The nanobody covered a patch of ClpS, the ATP-dependent Clp protease adapter protein from Gammaproteobacteria, where an acidic loop adjoins helices bearing both hydrophobic and acidic side chains. All structures and binding outcomes described here were predicted by computation, not measured.

Target sequence: MSKDKSWLDFDHLAEDDLREALKPPSMYKVILMNDDYTPMEFVIDVLQKFFSYDVERATQLMLTVHYQGKAICGVFTAEVAETKVALVNKYARENDHPLLCTLEKA

Starting nanobody sequence: QLQLVESGGGLVQPGGSLRLSCEASGFRVRFNNMGWYRQAPGKQRELVAFISFLGSIDYADSVKGRFTISRDNAKNTVYLQMNSLRPEDTAIYYCATRRTNLGRSGPGPEYWGKGTPVTVSS

Structure prediction before any mutation:
Amino acid sequence: MSKDKSWLDFDHLAEDDLREALKPPSMYKVILMNDDYTPMEFVIDVLQKFFSYDVERATQLMLTVHYQGKAICGVFTAEVAETKVALVNKYARENDHPLLCTLEKA
Amino acid sequence: QLQLVESGGGLVQPGGSLRLSCEASGFRVRFNNMGWYRQAPGKQRELVAFISFLGSIDYADSVKGRFTISRDNAKNTVYLQMNSLRPEDTAIYYCATRRTNLGRSGPGPEYWGKGTPVTVSS
């Protein structure tokens, strides 16, 4: 019979450590902003290329940017969101478009 | 490079039909507004038919019920089916587009084809 108090109490610190280790990472919204000069077709291409949307979903998100001024493209961990923002902005500038991608904490 | 190439024009009798084609390259008709214009000798170029990239359609009053604009996104082509043709439909027909921008549209086409002549005579 293993009724030793050490066996019963061994997990007290482990429970606190497990709760801390299971804390979800901070999440970030990746956002596209409206402008007057970026072609709608290019925005659809960006949404498909960098966010894996099909054409119907990409069109709906592009129209959200058009009508509402911005749209959330997805929610990611900090490193992934920063990478997505950097890649989208680089791609837009390489194609001579002012399209702006930003992030904000979710 | 954006290009628009019209075809299908010709000589036809009153009451006849023609189908014009506009093959686009350098952009996708699926995501851009497209228009057919015509210009008769001595007159200004006028809009005949318009299709938005979302699929809404508009016609000049003079051609409603006789002309039909359509597109085939897989072939990257816009069509104008012209039925019940009249001598006053005689013109050079042009395909035209403007890139649709995210925040605003422009006032009219930026890019034009070279045109395809249509003559309706007895």

Residues were numbered sequentially along each chain, without an antibody numbering scheme. Initially, the nanobody's CDR3 loop followed target N34 to M40 and placed its own L102 against target V43, M62 and V65. CDR2 touched target M40 and M62, while CDR1 met target E41, I44, D45 and V55. Every replacement was made in the best nanobody so far, called the parent sequence.

Design 1 combined R99P and N101G. R99 had rested on target P39, and N101 had touched target Y37 and hydrogen-bonded to the D36 backbone. Predicted binding was greatly reduced, and no reliable complex emerged. Adding proline and glycine so close together may have altered the shape of CDR3.

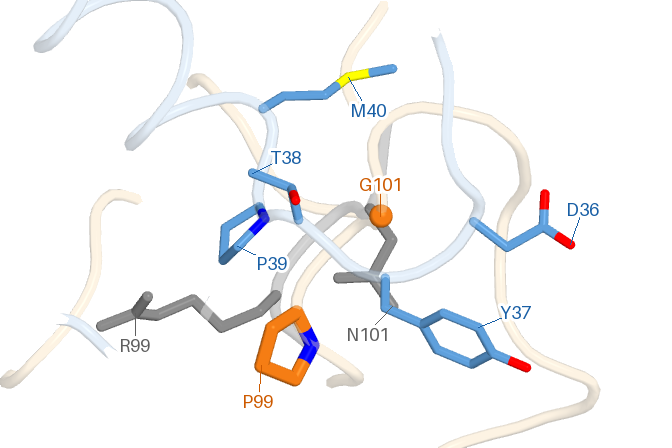
R99P and N101G near target D36 to M40, with old side chains gray, new ones orange and target residues blue. Each close-up shows one of several predicted models, with close polar atoms joined by dashes; only those that persist from model to model count as bonds in the text.

Design 2 introduced F31R, F53I, L102W and R104Y. F31 had contacted target E41, I44 and V55, F53 target M40 and M62, L102 the hydrophobic site around target V43, and R104 target D36. The set was predicted to diminish binding sharply. The nanobody could not be placed with confidence, possibly because three hydrophobic contact residues changed at once.

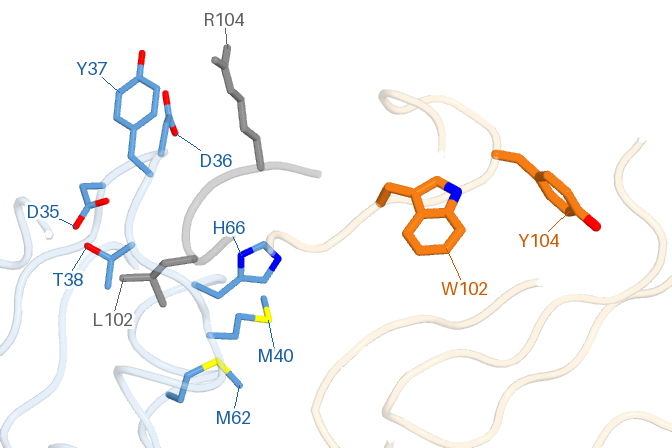
L102W and R104Y overlaid on the parent's pose, near target D36, M40, M62 and H66.

Design 3 carried only N101I, replacing the asparagine that met target D36 and Y37. Predicted binding was improved, and this became the parent sequence. Isoleucine gave up the hydrogen bond but lay along target D36, Y37, T38 and P39, suggesting that broader packing outweighed the loss.

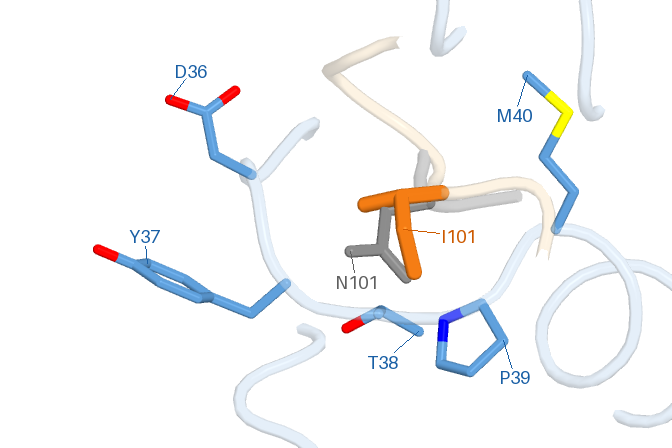
N101I beside target D36 to M40.

Design 4 made the replacement L102I, where leucine had touched target N34, V43, M62 and V65. It was predicted to diminish binding. Isoleucine kept the backbone hydrogen bonds to target T38 and H66 and reached D35 and M40, but binder R104 stopped packing against target D36. Branching nearer the backbone may have shifted the loop in this sequence context.

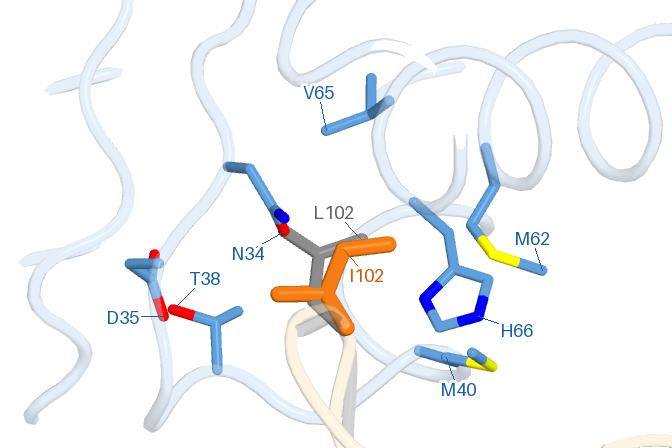
L102I among target T38, M40, M62, V65 and H66.

Design 5 paired L102I, at that same hydrophobic site, with T100P, where threonine had packed against target M40 and shared a backbone hydrogen bond with it. Predicted binding was reduced. Proline preserved both interactions, but binder R104 again lost its packing on target D36, so proline apparently could not compensate here.

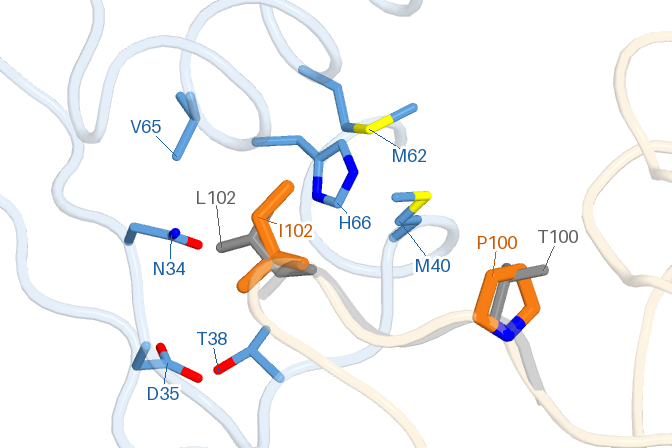
T100P and L102I near target T38, M40 and M62.

Design 6 combined S52A, T100P, I101R and L102I. S52 had made no stable contact, while the other three had met target M40, the D36 to P39 stretch and the hydrophobic site, respectively. The combination was predicted to boost binding, and all four replacements were carried forward. R101 hydrogen-bonded to the target Y37 backbone, and the backbones of binder G103 and R104 gained hydrogen bonds to target H66 and D36. Only S52A and I101R distinguished this from design 5, so one or both probably helped seat the loop.

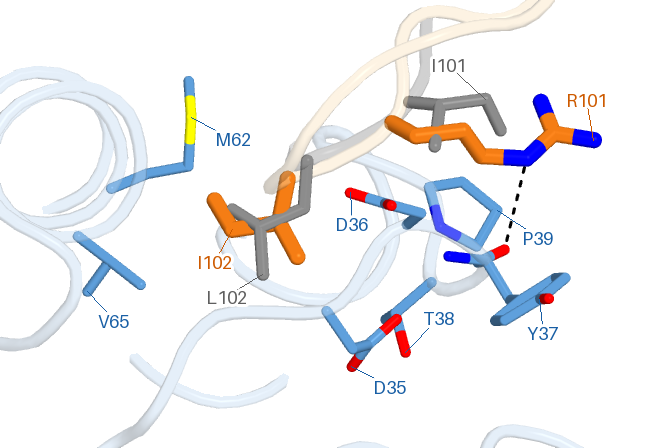
I101R and L102I near target D35 to P39, M62 and V65.

Design 7 introduced N33D and D58N at positions without stable target contacts. Predicted binding was improved, and both joined the parent sequence. Neither new residue engaged the target steadily, so the contacts did not explain the gain.

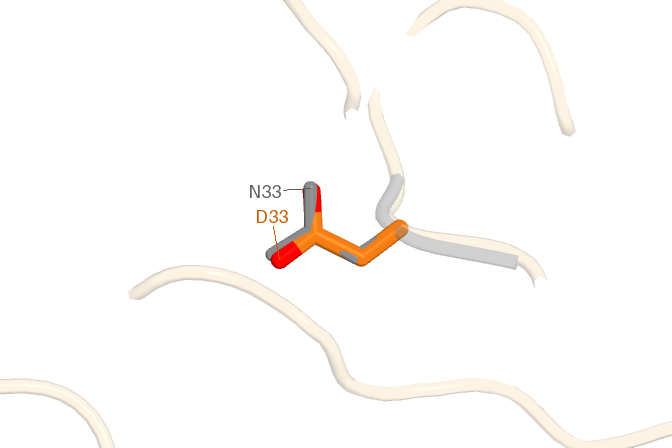
N33D, with no target residue close enough to be drawn.

Design 8 carried F27R and R28H. F27 had grazed target E41, whereas R28 had formed salt bridges with target E41 and D45. A large reduction in binding was predicted. R27 formed its own bridge to target E41, but H28 had no steady partner and binder N32 lost its hydrogen bond to that glutamate. The relocated charge seemed a poor substitute for the original network.

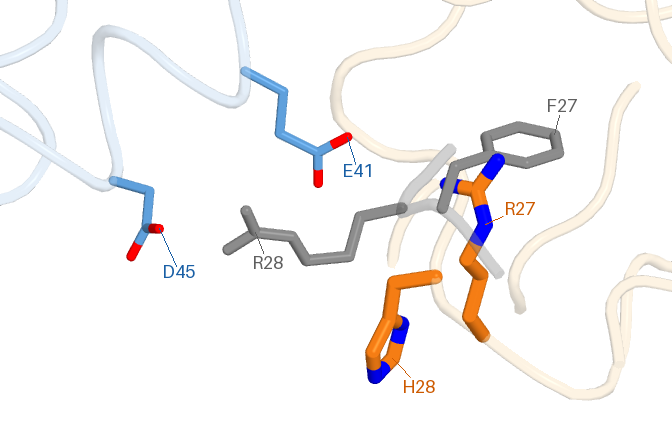
F27R and R28H near target E41 and D45.

Design 9 combined F31N, L54I, I102V and G103K. F31 had touched target E41, I44 and V55, L54 target L63, and I102 the hydrophobic site, while the G103 backbone had bonded to target D35 and H66. Predicted binding was strongly reduced, leaving no dependable pose. Lost hydrophobic surface or crowding at the former glycine could have contributed.

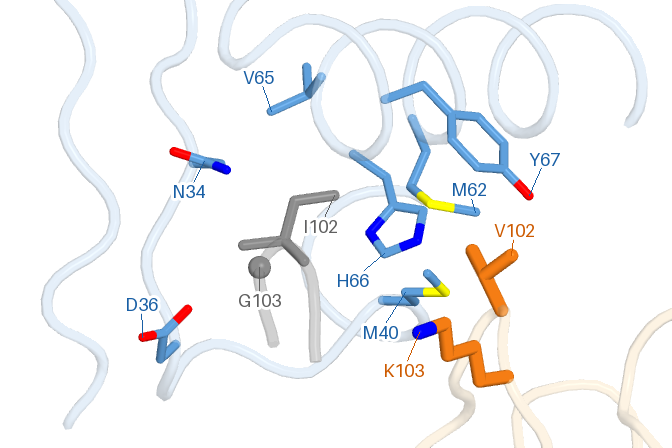
I102V and G103K overlaid on the parent's pose, near target N34, D36, V65 and H66.

Design 10 made the reversions A52S, P100T and I102L, together with N58K. A52 and N58 had lacked stable contacts, P100 had met target M40, and I102 had occupied the hydrophobic site. These changes were predicted to diminish binding greatly. Leucine lacked isoleucine's packing against target D35 and H66, and binder R101 lost contact with target D36. A looser CDR3 fit was plausible, although no single replacement could be blamed.

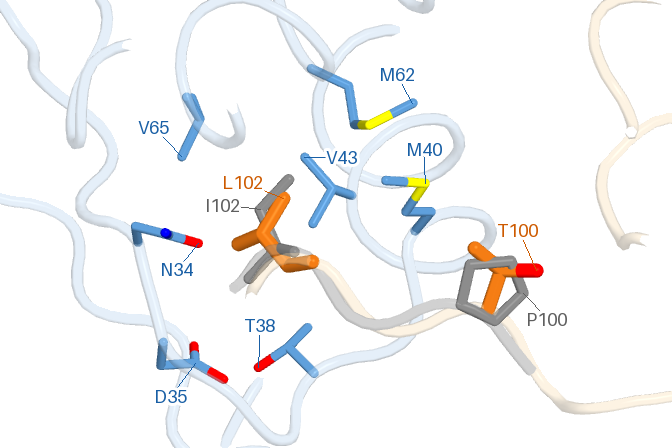
P100T and I102L near target D35, M40, V43 and M62.

Design 11 introduced S56G, P100T, R101K and I102L. S56 had no steady partner, P100 and I102 had the contacts just described, and R101 had lain along target D36 to T38. Predicted binding was sharply reduced. Lysine kept the charge but missed target T38 and the hydrogen bond to Y37, and binder G103 lost its bond to target H66. Together, these losses probably weakened the hold of CDR3.

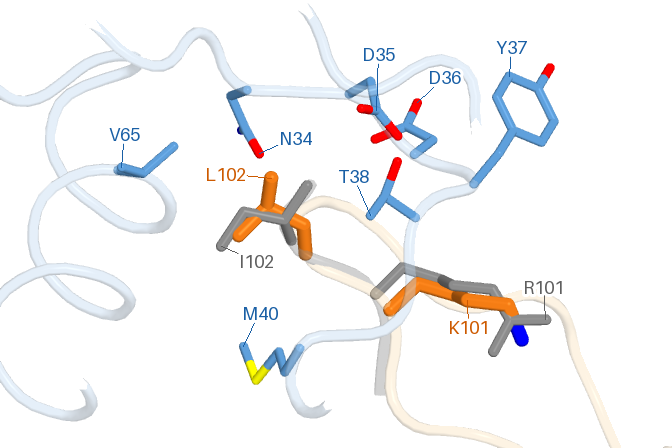
R101K and I102L near target N34 to T38, M40 and V65.

Design 12 combined M34V, P100G, R104P and P107D. Binder M34 and P107 had made no stable contacts, P100 had rested on target M40, and the R104 backbone had bonded to target D36. The set was predicted to diminish binding severely. Glycine kept the backbone bond to target M40 without the packing, while P104, which has no amide hydrogen, lost the bond to target D36. A new salt bridge from binder R30 to target E56 was apparently insufficient compensation.

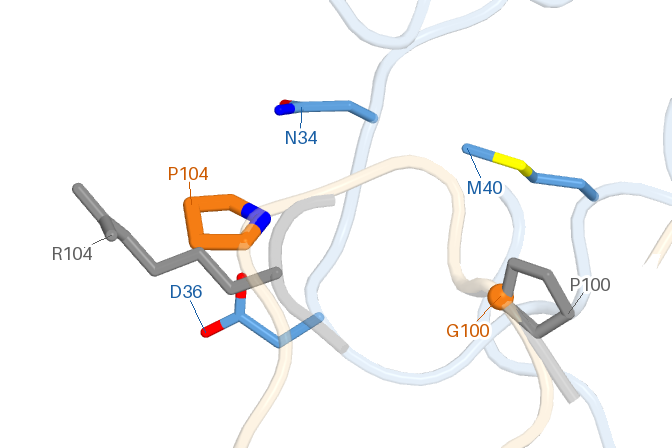
P100G and R104P near target N34, D36 and M40.

Design 13 carried N32R alone, replacing an asparagine hydrogen-bonded to target E41. Predicted binding was greatly reduced. Despite its complementary charge, arginine only brushed that glutamate, and binder R28 lost its packing and backbone bond to target E41 and its bridge to D45. The longer side chain probably disturbed the neighboring polar contacts.

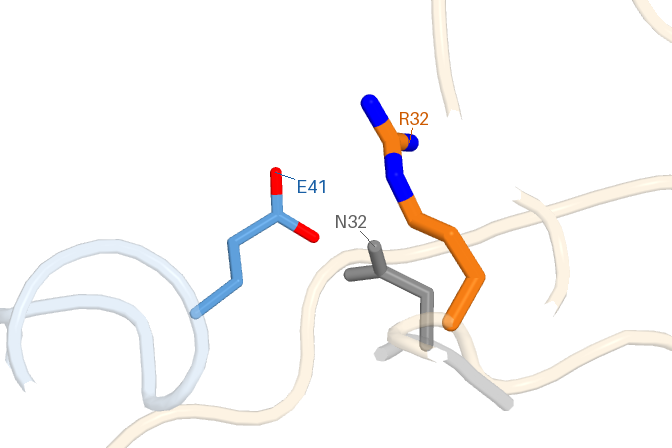
N32R beside target E41.

Design 14 paired P100W with R101Y, at residues that had contacted target M40 and D36 to T38. The pair was predicted to diminish binding. Tryptophan reached target H66, but binder I102 lost its packing there and G103 its hydrogen bond, while tyrosine made no hydrogen bond to target Y37. The rings may have displaced more useful contacts than they added.

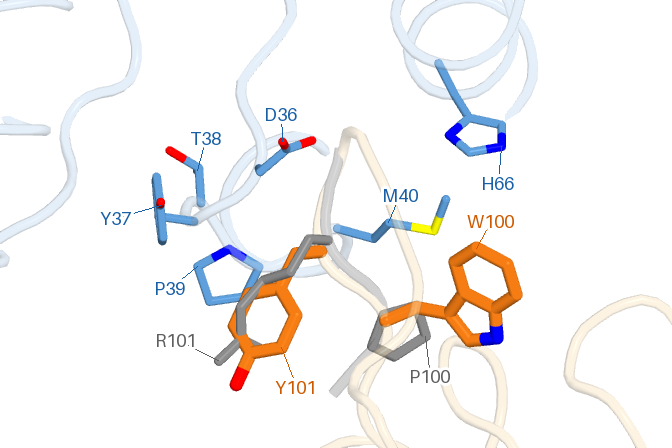
P100W and R101Y near target D36 to M40 and H66.

Design 15 introduced N32Y and R104Y, where the old residues had hydrogen-bonded to target E41 and D36, respectively. Predicted binding was much reduced. Y104 retained the backbone bond, but Y32 made no stable contact, and binder R28 suffered the same losses as in design 13. This again suggested little room for bulk at position 32.

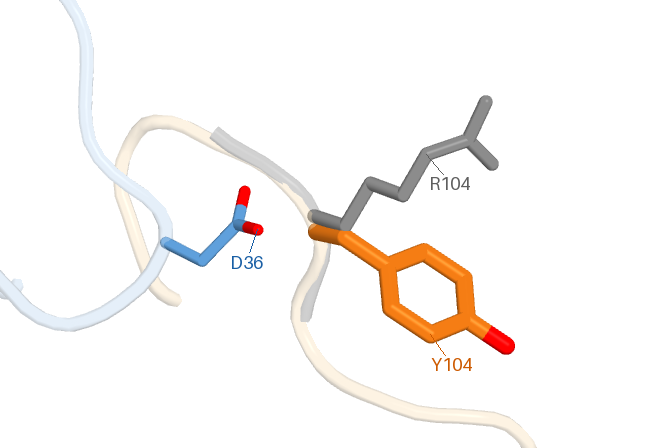
R104Y beside target D36.

Design 16 isolated R104Y, at the residue whose backbone had bonded to target D36. Predicted binding was reduced, though less than with N32Y included. Tyrosine now packed against that aspartate without the bond, and binder G103 lost its link to target H66. Arginine's positive charge may also have suited the acidic loop better.

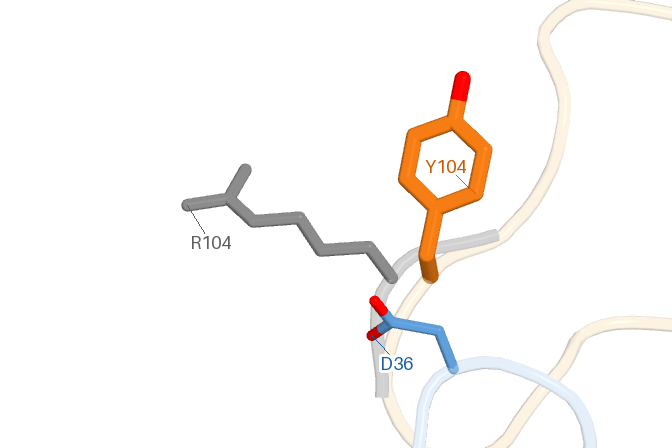
R104Y as a single replacement, beside target D36.

Design 17 combined R30K, L54F, R99Y and P100H. The old residues had touched target V55, L63, P39 and M40, respectively, and in this parent R99 also bridged to target E41. The combination was predicted to diminish binding greatly. Most of that packing survived, but K30 only skimmed target V55, the salt bridge vanished, and binder R101, G103 and R104 each lost a hydrogen bond. The disturbance appeared to spread along CDR3.

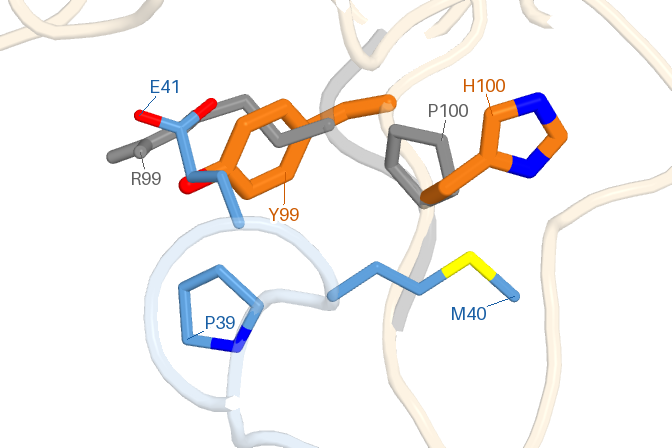
R99Y and P100H near target P39, M40 and E41.

Design 18 made only the reversion P100T, at the proline resting on target M40. Predicted binding was strongly reduced. Threonine kept the same direct contacts, yet binder G103 lost its hydrogen bond to target H66. In this parent, proline's rigidity probably held the loop in a favorable shape.

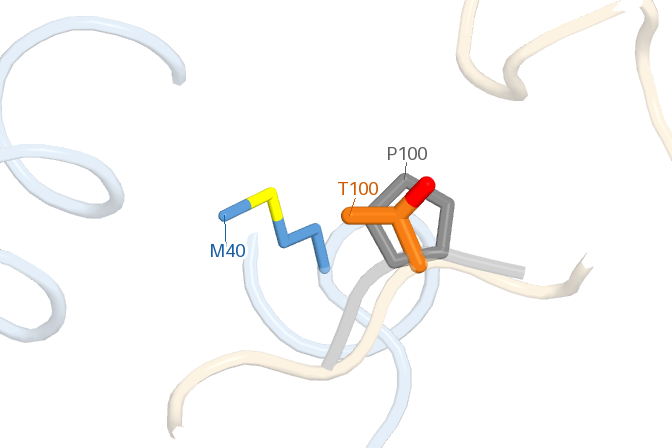
P100T beside target M40.

Design 19 carried I102H, replacing the isoleucine set against target V43, M62, V65 and their neighbors. It was predicted to diminish binding sharply. Histidine hydrogen-bonded to target N34 and H66 but lost V65 and the backbone bond to T38, while binder G103 exchanged its bonds to target D35 and H66 for one to D36. A polar ring seemed ill suited to this largely hydrophobic site.

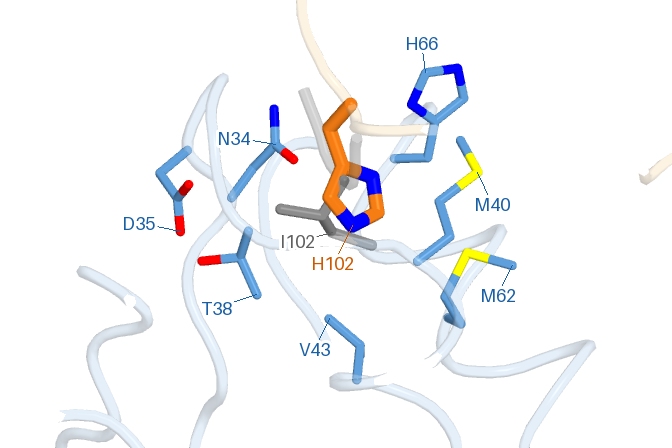
I102H among target N34, T38, V43, M62 and H66.

Design 7 was the best overall, with a confidently modelled interface and greatly improved predicted binding relative to the start. It carried N33D, S52A, D58N, T100P, N101R and L102I.

Final nanobody sequence: QLQLVESGGGLVQPGGSLRLSCEASGFRVRFNDMGWYRQAPGKQRELVAFIAFLGSINYADSVKGRFTISRDNAKNTVYLQMNSLRPEDTAIYYCATRRPRIGRSGPGPEYWGKGTPVTVSS

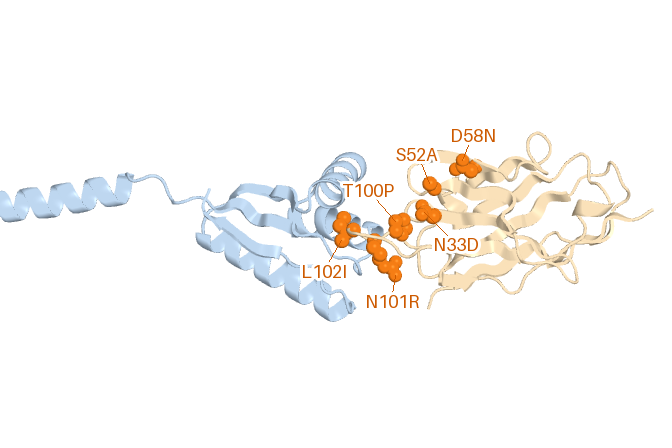
The final complex, with the target pale blue, the nanobody pale orange and side chains that differ from the start as orange spheres.

The predictions favored a CDR3 whose backbone hydrogen-bonded to target D35, D36, T38, M40 and H66. Its preferred side chains were a rigid proline at 100, an arginine along the target loop at 101 and an aliphatic residue at 102, followed by G103 and R104. These preferences depended on context, since P100 and I102 were part of a gain only alongside A52 and R101. Elsewhere, the best model used binder R28, N32 and R99 to engage target E41, and hydrophobic F31, F53 and L54 to cover target M40, I44, V55, M62 and L63. Binder D33 and N58 were favored as a pair without steady target contacts. The predictions argued against bulk at binder position 32, shifting the arginine from 28 to 27, a polar ring at 102, tyrosine at 104, and CDR3 replacements that added side-chain contacts at the expense of backbone hydrogen bonds.